# Side-chain recognition between a minibinder and a DUF177 protein

The target was a DUF177 domain-containing protein from Verrucomicrobiales.

Target sequence: MNPFQFDIRNLPEDGKQISGTQPASFFALPEADSAKALSPLTYDLNIVRDDKDILVTGHLQATFGLECGRCLQRFDYQVDMADYQAEVPIEKETTMDLTDLVREDILLALPNFPRCEDGNVDPRDCPAEGHFDPTDEPVVNEEPGADGGVWNALDQLK

Starting binder: GFEELLRRLEEAKRRYGSRGRRLEMVRIFRYFSRYTYYYYRFNPDYEIDIDELRERLYDLAREFGLEDMIDDIEDFIDALRRLQ

This is the structural model for those sequences.
């Protein structure tokens, strides 16, 4: 059941409370993405109509594994939106689905160039501070630009 | 090479960079910056025009109203300069 889908005409005047979890696959991260969803989405939201808008408020939480842009080692990063707020204009008085809104707002909260010091789950210093070890990653003889990983992920936006 | 990376960035910008597609543009930056850093970190003899790259990433951020990316762009550029 999709908890983020509802008929606007059936929305109670005091709003609708939804809470629960969605599997980590909710985030639809490509396998080639350096970011990995490590936990389910946890949500506790109130959905209410305010005139010509839908107002969404509440709590969203999920944990991701990210790759440090400097040392290439992984660290855990929790998105914890305890005071989430969003307004969505009503285009048609029909069914609305907030799945893309919720997914996008969480993914947009991830660091855009992650560093170890962004980690808020078991924080640690970056191993590259003070020295660099290029052999910690599988330094296979890959040709740059031949890797389809980043461009394959972009192609999934079609 | 560097020219191919720039070409792919421009194509992604043109194809996916319409207004209202914030996540796609953020994903372009995340994938591009990670791949580019990896590329030059493990190929130190390859030439890179860091100033041109910075300019193109600023244009991307300005075009799509992503001014909060400016600090991340500067972190990425600084990391590349430290490789050179």
């Amino acid at each position: 059941m999709n908890p983020f889908q509802f008929d606007i005409r059936n929305l109670p005047e005091d709003g609708k409370q939804i809470s629960g979890t969605q599997p980590a696959s909710f985030f639809a991260l490509p396998e080639a993405d350096s970011a990995k969803a490590l936990s389910p989405l946890t949500y506790d939201l109130n959905i209410v109509r305010d005139d010509k808008d839908i107002l969404v408020t509440g709590h969203l939480q999920a944990t991701f594994g990210l790759e440090c842009g400097r040392c290439l080692q992984r660290f855990d990063y929790q998105v914890d939106m305890a005071d989430y707020q969003a307004e969505v204009p009503i285009e048609k008085e029909t069914t609305m689905d907030l799945t893309d809104l919720v997914r996008e707002d969480i993914l947009l909260a991830l660091p855009n160039f992650p560093r170890c010091e962004d980690g808020n789950v078991d924080p640690r210093d970056c191993p590259a501070e003070g020295h660099f070890d290029p052999t910690d990653e599988p330094v296979v003889n890959e040709e740059p630009g031949a890797d389809g990983g980043v461009w394959n992920a972009l192609d999934q936006l079609k | 090479g560097f020219e191919e990376l720039l070409r792919r960035l421009e194509e992604a910008k043109r194809r996916y960079g319409s207004r209202g597609r914030r996540l796609e543009m953020v994903r372009i930056f995340r994938y591009f910056s990670r791949y580019t850093y990896y590329y030059y970190r493990f190929n130190p003899d390859y030439e890179i025009d860091i100033d041109e790259l910075r300019e193109r990433l600023y244009d991307l951020a300005r075009e799509f109203g992503l001014e909060d990316m400016i600090d991340d762009i500067e972190d990425f550029i600084d990391a590349l300069r430290r490789l050179q």

Every structure and every verdict on binding here came from prediction, not measurement.

## Mutant 1: Y39R

Y39R rendered the binder less potent in predicted binding than the start, which remained the running best. In the binder's second helix, Y39 had rested against target P144; with arginine, the complex could not be modelled reliably. A charged side chain was probably a poor match for the nonpolar proline ring.

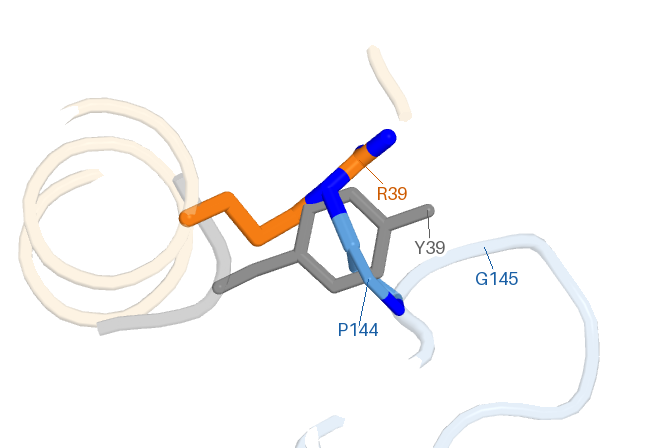
Y39R beside target P144 and G145, with the old side chain gray, the new one orange and target residues blue. These views use one predicted model apiece and draw its polar contacts as dashes; the text follows the consensus of the predictions, so the two can differ.

## Mutant 2: D72P

The predicted consequence of D72P for complex formation was a loss. D72, in the binder's fourth helix, had hydrogen-bonded to target N112, and the mutant found no dependable placement. Proline cannot make that side-chain bond and may also have distorted the helix.

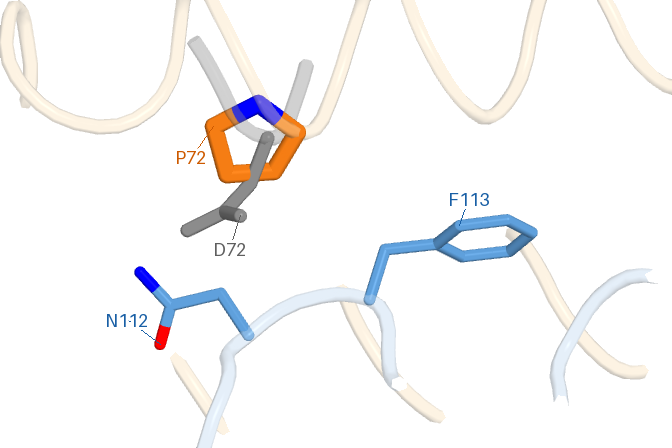
D72P beside target N112 and F113.

## Mutant 3: E24V

With E24V introduced, computed affinity fell sharply. E24, in the binder's second helix, had only grazed target L157, so its contacts did not explain the size of the loss or why the binding mode became uncertain.

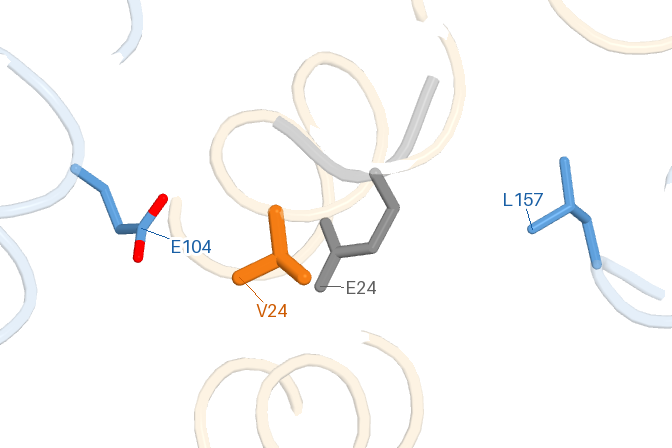
E24V with target E104 and L157.

## Mutant 4: Y16G, I28N and Y39R

The sequence containing Y16G, I28N and Y39R was predicted to bind more loosely. Binder loop residue Y16 had hydrogen-bonded to the backbone of target L154 and lain against L154 and L157, while binder I28 also touched L154. No reliable complex emerged. Removing nonpolar cover from these leucines may have hurt, but Y39R was already unfavorable alone.

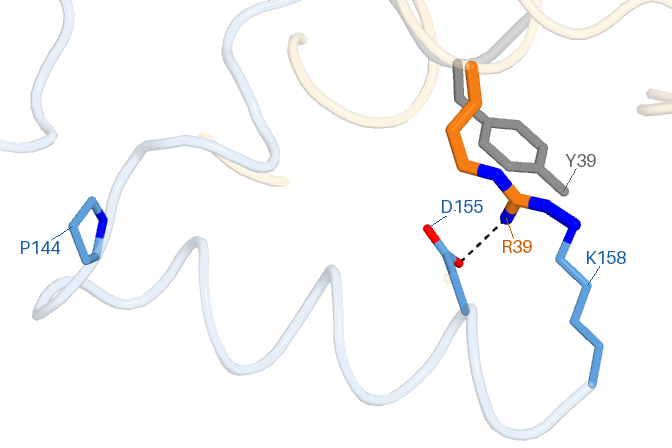
Y39R with target P144, D155 and K158.

## Mutant 5: Y37P, Y39F and R41H

Y37P, Y39F and R41H rendered the binder far less potent in modelled binding. Binder Y37 and R41 had both hydrogen-bonded to the backbone of target R70, with R41 also meeting target C71 and F132. The mutant's position was unresolved. Loss of these bonds and a proline within the second helix were plausible causes, but could not be separated.

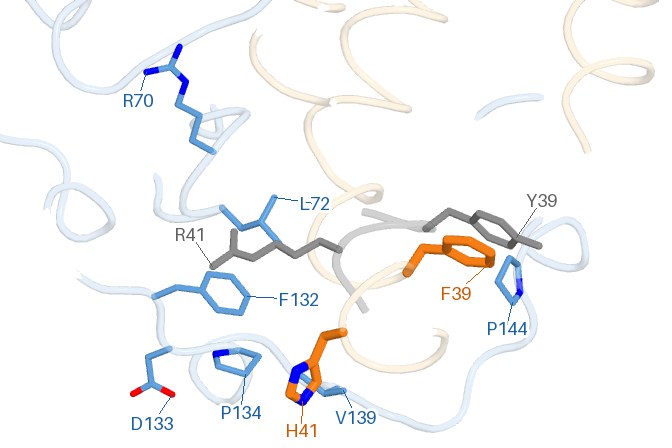
R41H and Y39F, laid onto the earlier pose, near target R70, F132 and P144.

## Mutant 6: R34L, D72L and F76L

Together, R34L, D72L and F76L brought a large predicted loss in complex formation. Binder R34 had formed a salt bridge with target E67, D72 had bonded to target N112, and F76 had leaned on target F113. Leucine offers neither polar groups nor an aromatic face, which may explain why no convincing complex was obtained.

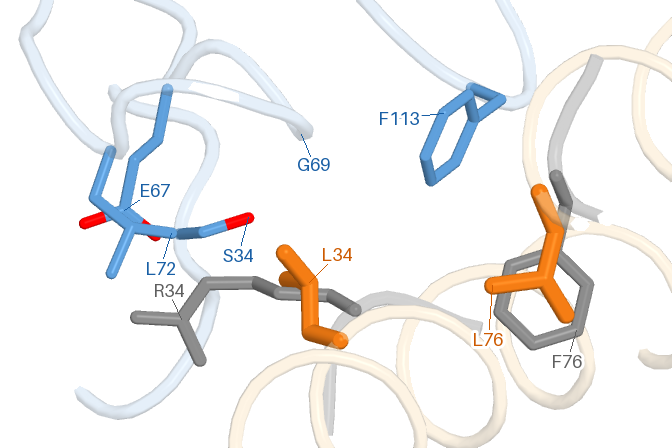
R34L and F76L, laid onto the earlier pose, near target S34, E67 and F113.

## Mutant 7: D72E

With D72E introduced, predicted affinity fell, and the start remained the running best. The charge was conserved, yet the binder could no longer be placed with confidence. The hydrogen bond to target N112 probably suited the shorter reach of aspartate.

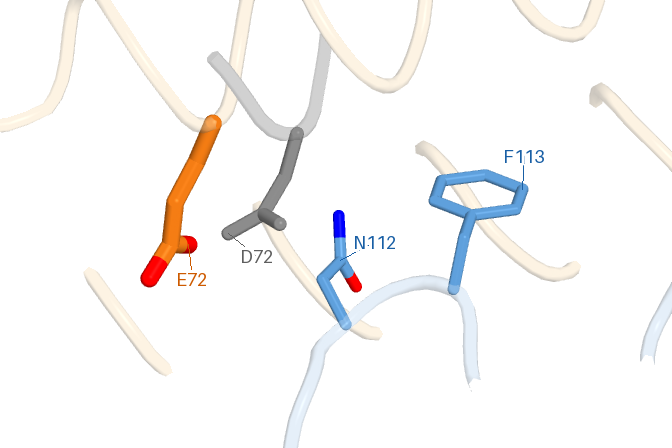
D72E beside target N112 and F113.

## Mutant 8: S33F

The sequence containing S33F was predicted to bind far more tightly and became the running best. In the binder's second helix, serine had touched target F113; phenylalanine lay against both F113 and N112, probably burying more surface. The binder also shifted, bringing its F2 against target G149 and A153 and its L9 against L157, while its R8, R15 and I28 lost contacts.

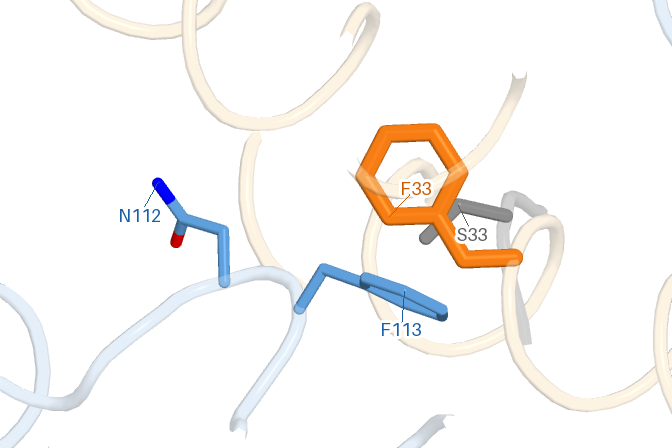
S33F beside target N112 and F113.

## Mutant 9: Y39M

Y39M, added to S33F, rendered the binder more potent in predicted binding and was carried forward. Tyrosine had rested on target P144, whereas methionine only brushed A146. The gain may instead have come from an accompanying shift: binder E4 and R8 met target W151, and R8 also reached L154, as the contacts of binder F2 and L9 lapsed.

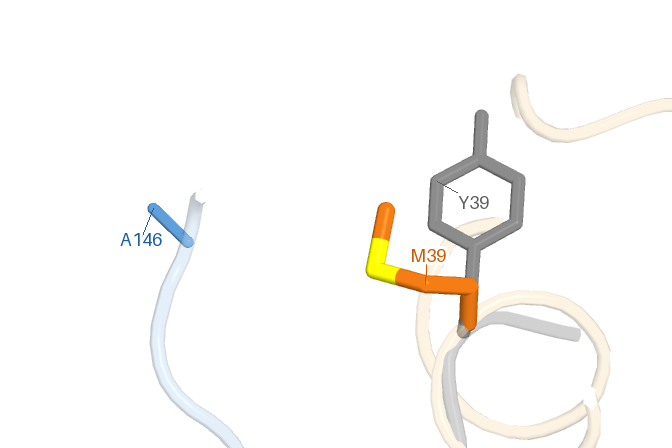
Y39M near target A146, with the old binder laid onto the new pose.

## Mutant 10: R27M

The computed consequence of R27M was a large loss in binding, and it was set aside. In the binder's second helix, R27 had lain against target L157; methionine merely skimmed target P30 and D33. The binder moved, losing contacts that included a salt bridge from its R19 to target D105. This rearrangement may have mattered more than methionine itself.

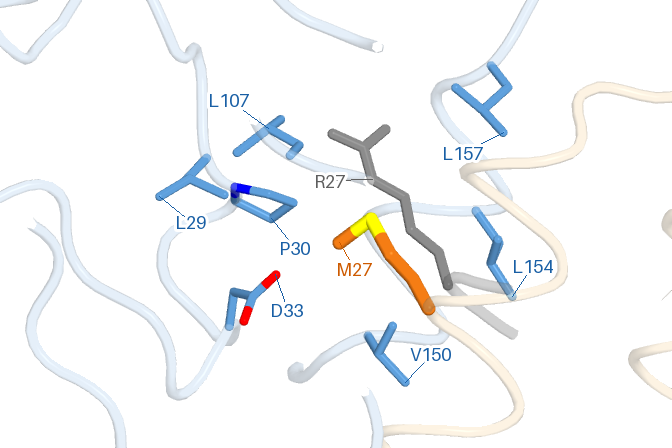
R27M amid target P30, D33, L154 and L157.

## Mutant 11: R22M, I28V and D75G

With R22M, I28V and D75G introduced, predicted affinity fell steeply. Binder R22 had scarcely reached target L108, I28 had touched target L154, and D75 had formed a salt bridge with target R115. The mutant gave no trustworthy structure. Glycine removed that charge and may have loosened the fourth helix, although its effect was not isolated.

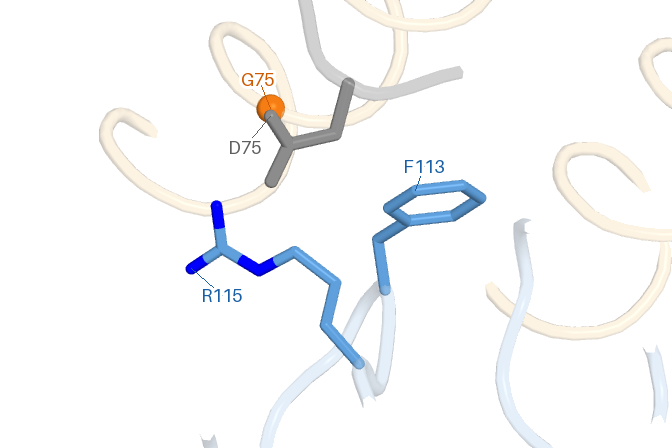
D75G beside target F113 and R115.

## Mutant 12: F33Y

The sequence containing F33Y was predicted to bind far more loosely than the running best. Binder F33 had fitted against target N112 and F113, and one added hydroxyl left the complex ill defined. The site probably lacked either room or a hydrogen-bonding partner for that group.

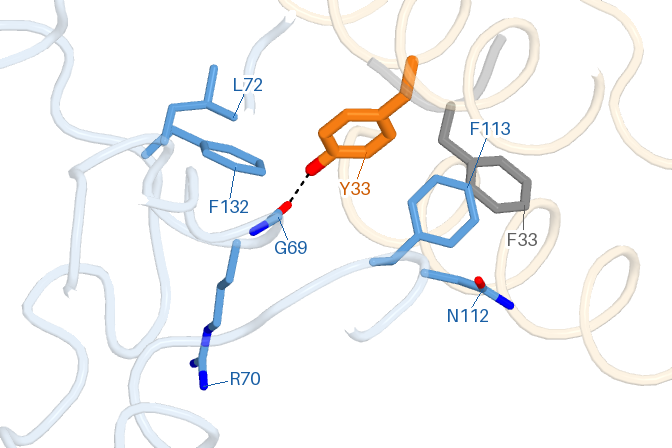
F33Y amid target R70, L72, N112 and F113.

## Mutant 13: R8L, D72V and F76V

R8L, D72V and F76V rendered the binder far less potent in computed binding. The new side chains still touched target W151, N112 and F113, respectively. However, binder R8's salt bridge to target D155 and hydrogen bond to the W151 backbone disappeared, as did binder D72's bond to N112, and the pose shifted. Nonpolar contact apparently could not replace these polar links.

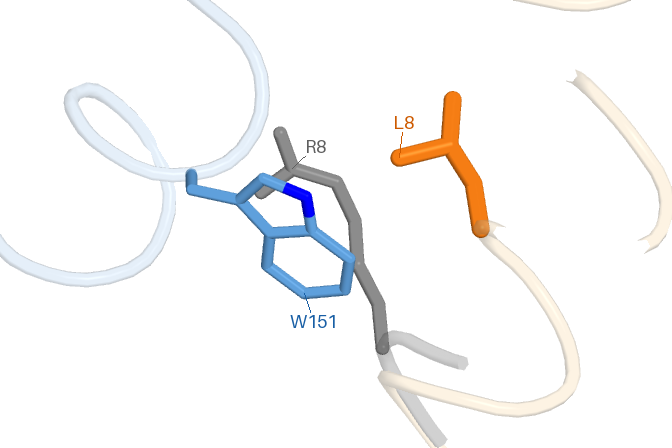
R8L beside target W151, with the old binder laid onto the new pose.

## Mutant 14: R34H

R34H made essentially no difference to predicted complex formation and was not retained. Histidine replaced the salt bridge to target E67 with a hydrogen bond and kept contact with target V150. That exchange, perhaps helped by a new salt bridge from binder R82 to target E129, seemed to suffice.

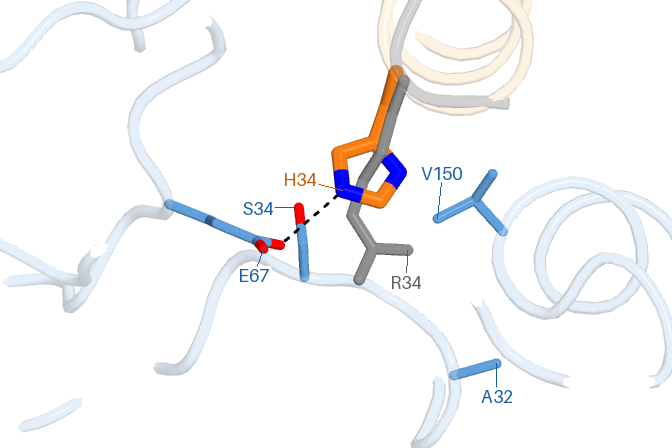
R34H with target S34, E67 and V150.

## Mutant 15: Y16R, R27M and I28A

With Y16R, R27M and I28A introduced, predicted affinity rose, and all three were kept. Binder Y16 had by now only grazed target K158, and arginine found no steady partner. Binder M27 preserved the contact with target L157, while A28 largely withdrew from target L154. Since R27M alone had been harmful, the smaller neighbor may have helped methionine settle, but no single mutation could be credited.

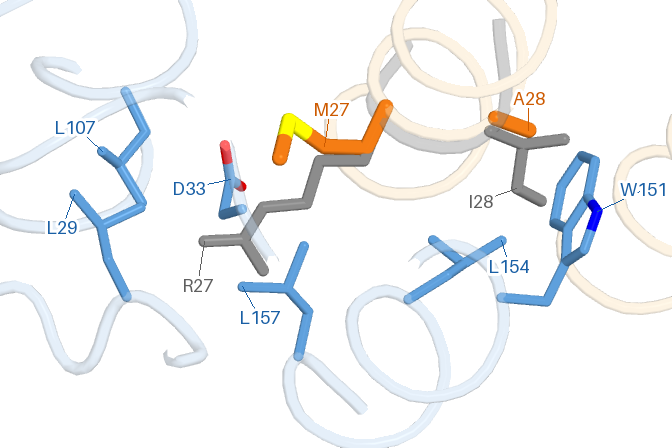
R27M and I28A with target W151, L154 and L157.

## What the target favored

The best design carried Y16R, R27M, I28A, S33F and Y39M, and was predicted to bind far better than the start, with a confidently modelled interface.

Final binder: GFEELLRRLEEAKRRRGSRGRRLEMVMAFRYFFRYTYYMYRFNPDYEIDIDELRERLYDLAREFGLEDMIDDIEDFIDALRRLQ

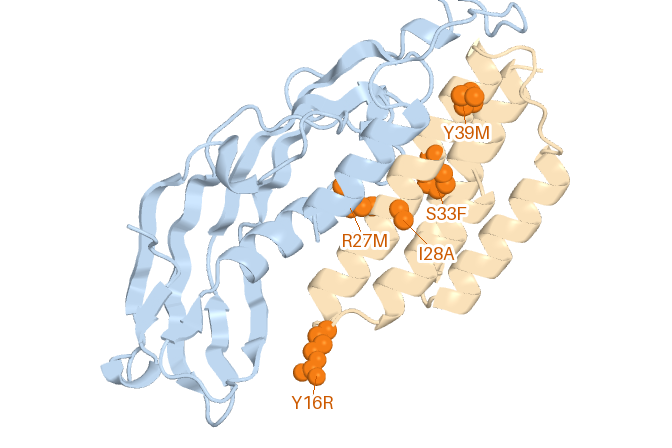
The final complex, with the target pale blue, the binder pale orange and side chains differing from the start as orange spheres.

The predictions most clearly favored phenylalanine at binder position 33, joining F76 and A79 around target F113. Nearby, they preferred aspartate at binder position 72 for target N112, and the best design retained D75 opposite target R115. Binder R30, Y37 and R41 supplied hydrogen bonds to the target backbone, while either arginine or histidine at position 34 served target E67.

Along the target's helices, binder L23 and V26 covered target L108, and binder R8, Y31 and F32 engaged the surface around target W151 and L154. Salt bridges joined binder R8, R19 and E24 to target D155, D105 and K158, respectively. Methionine was favored at binder position 39, but at 27 only alongside Y16R and I28A.

In the binder, the predictions disfavored tyrosine at 33, valine at 24, arginine at 39 and glutamate at 72, along with mutants that put proline into an interface helix or traded several polar links for nonpolar contact.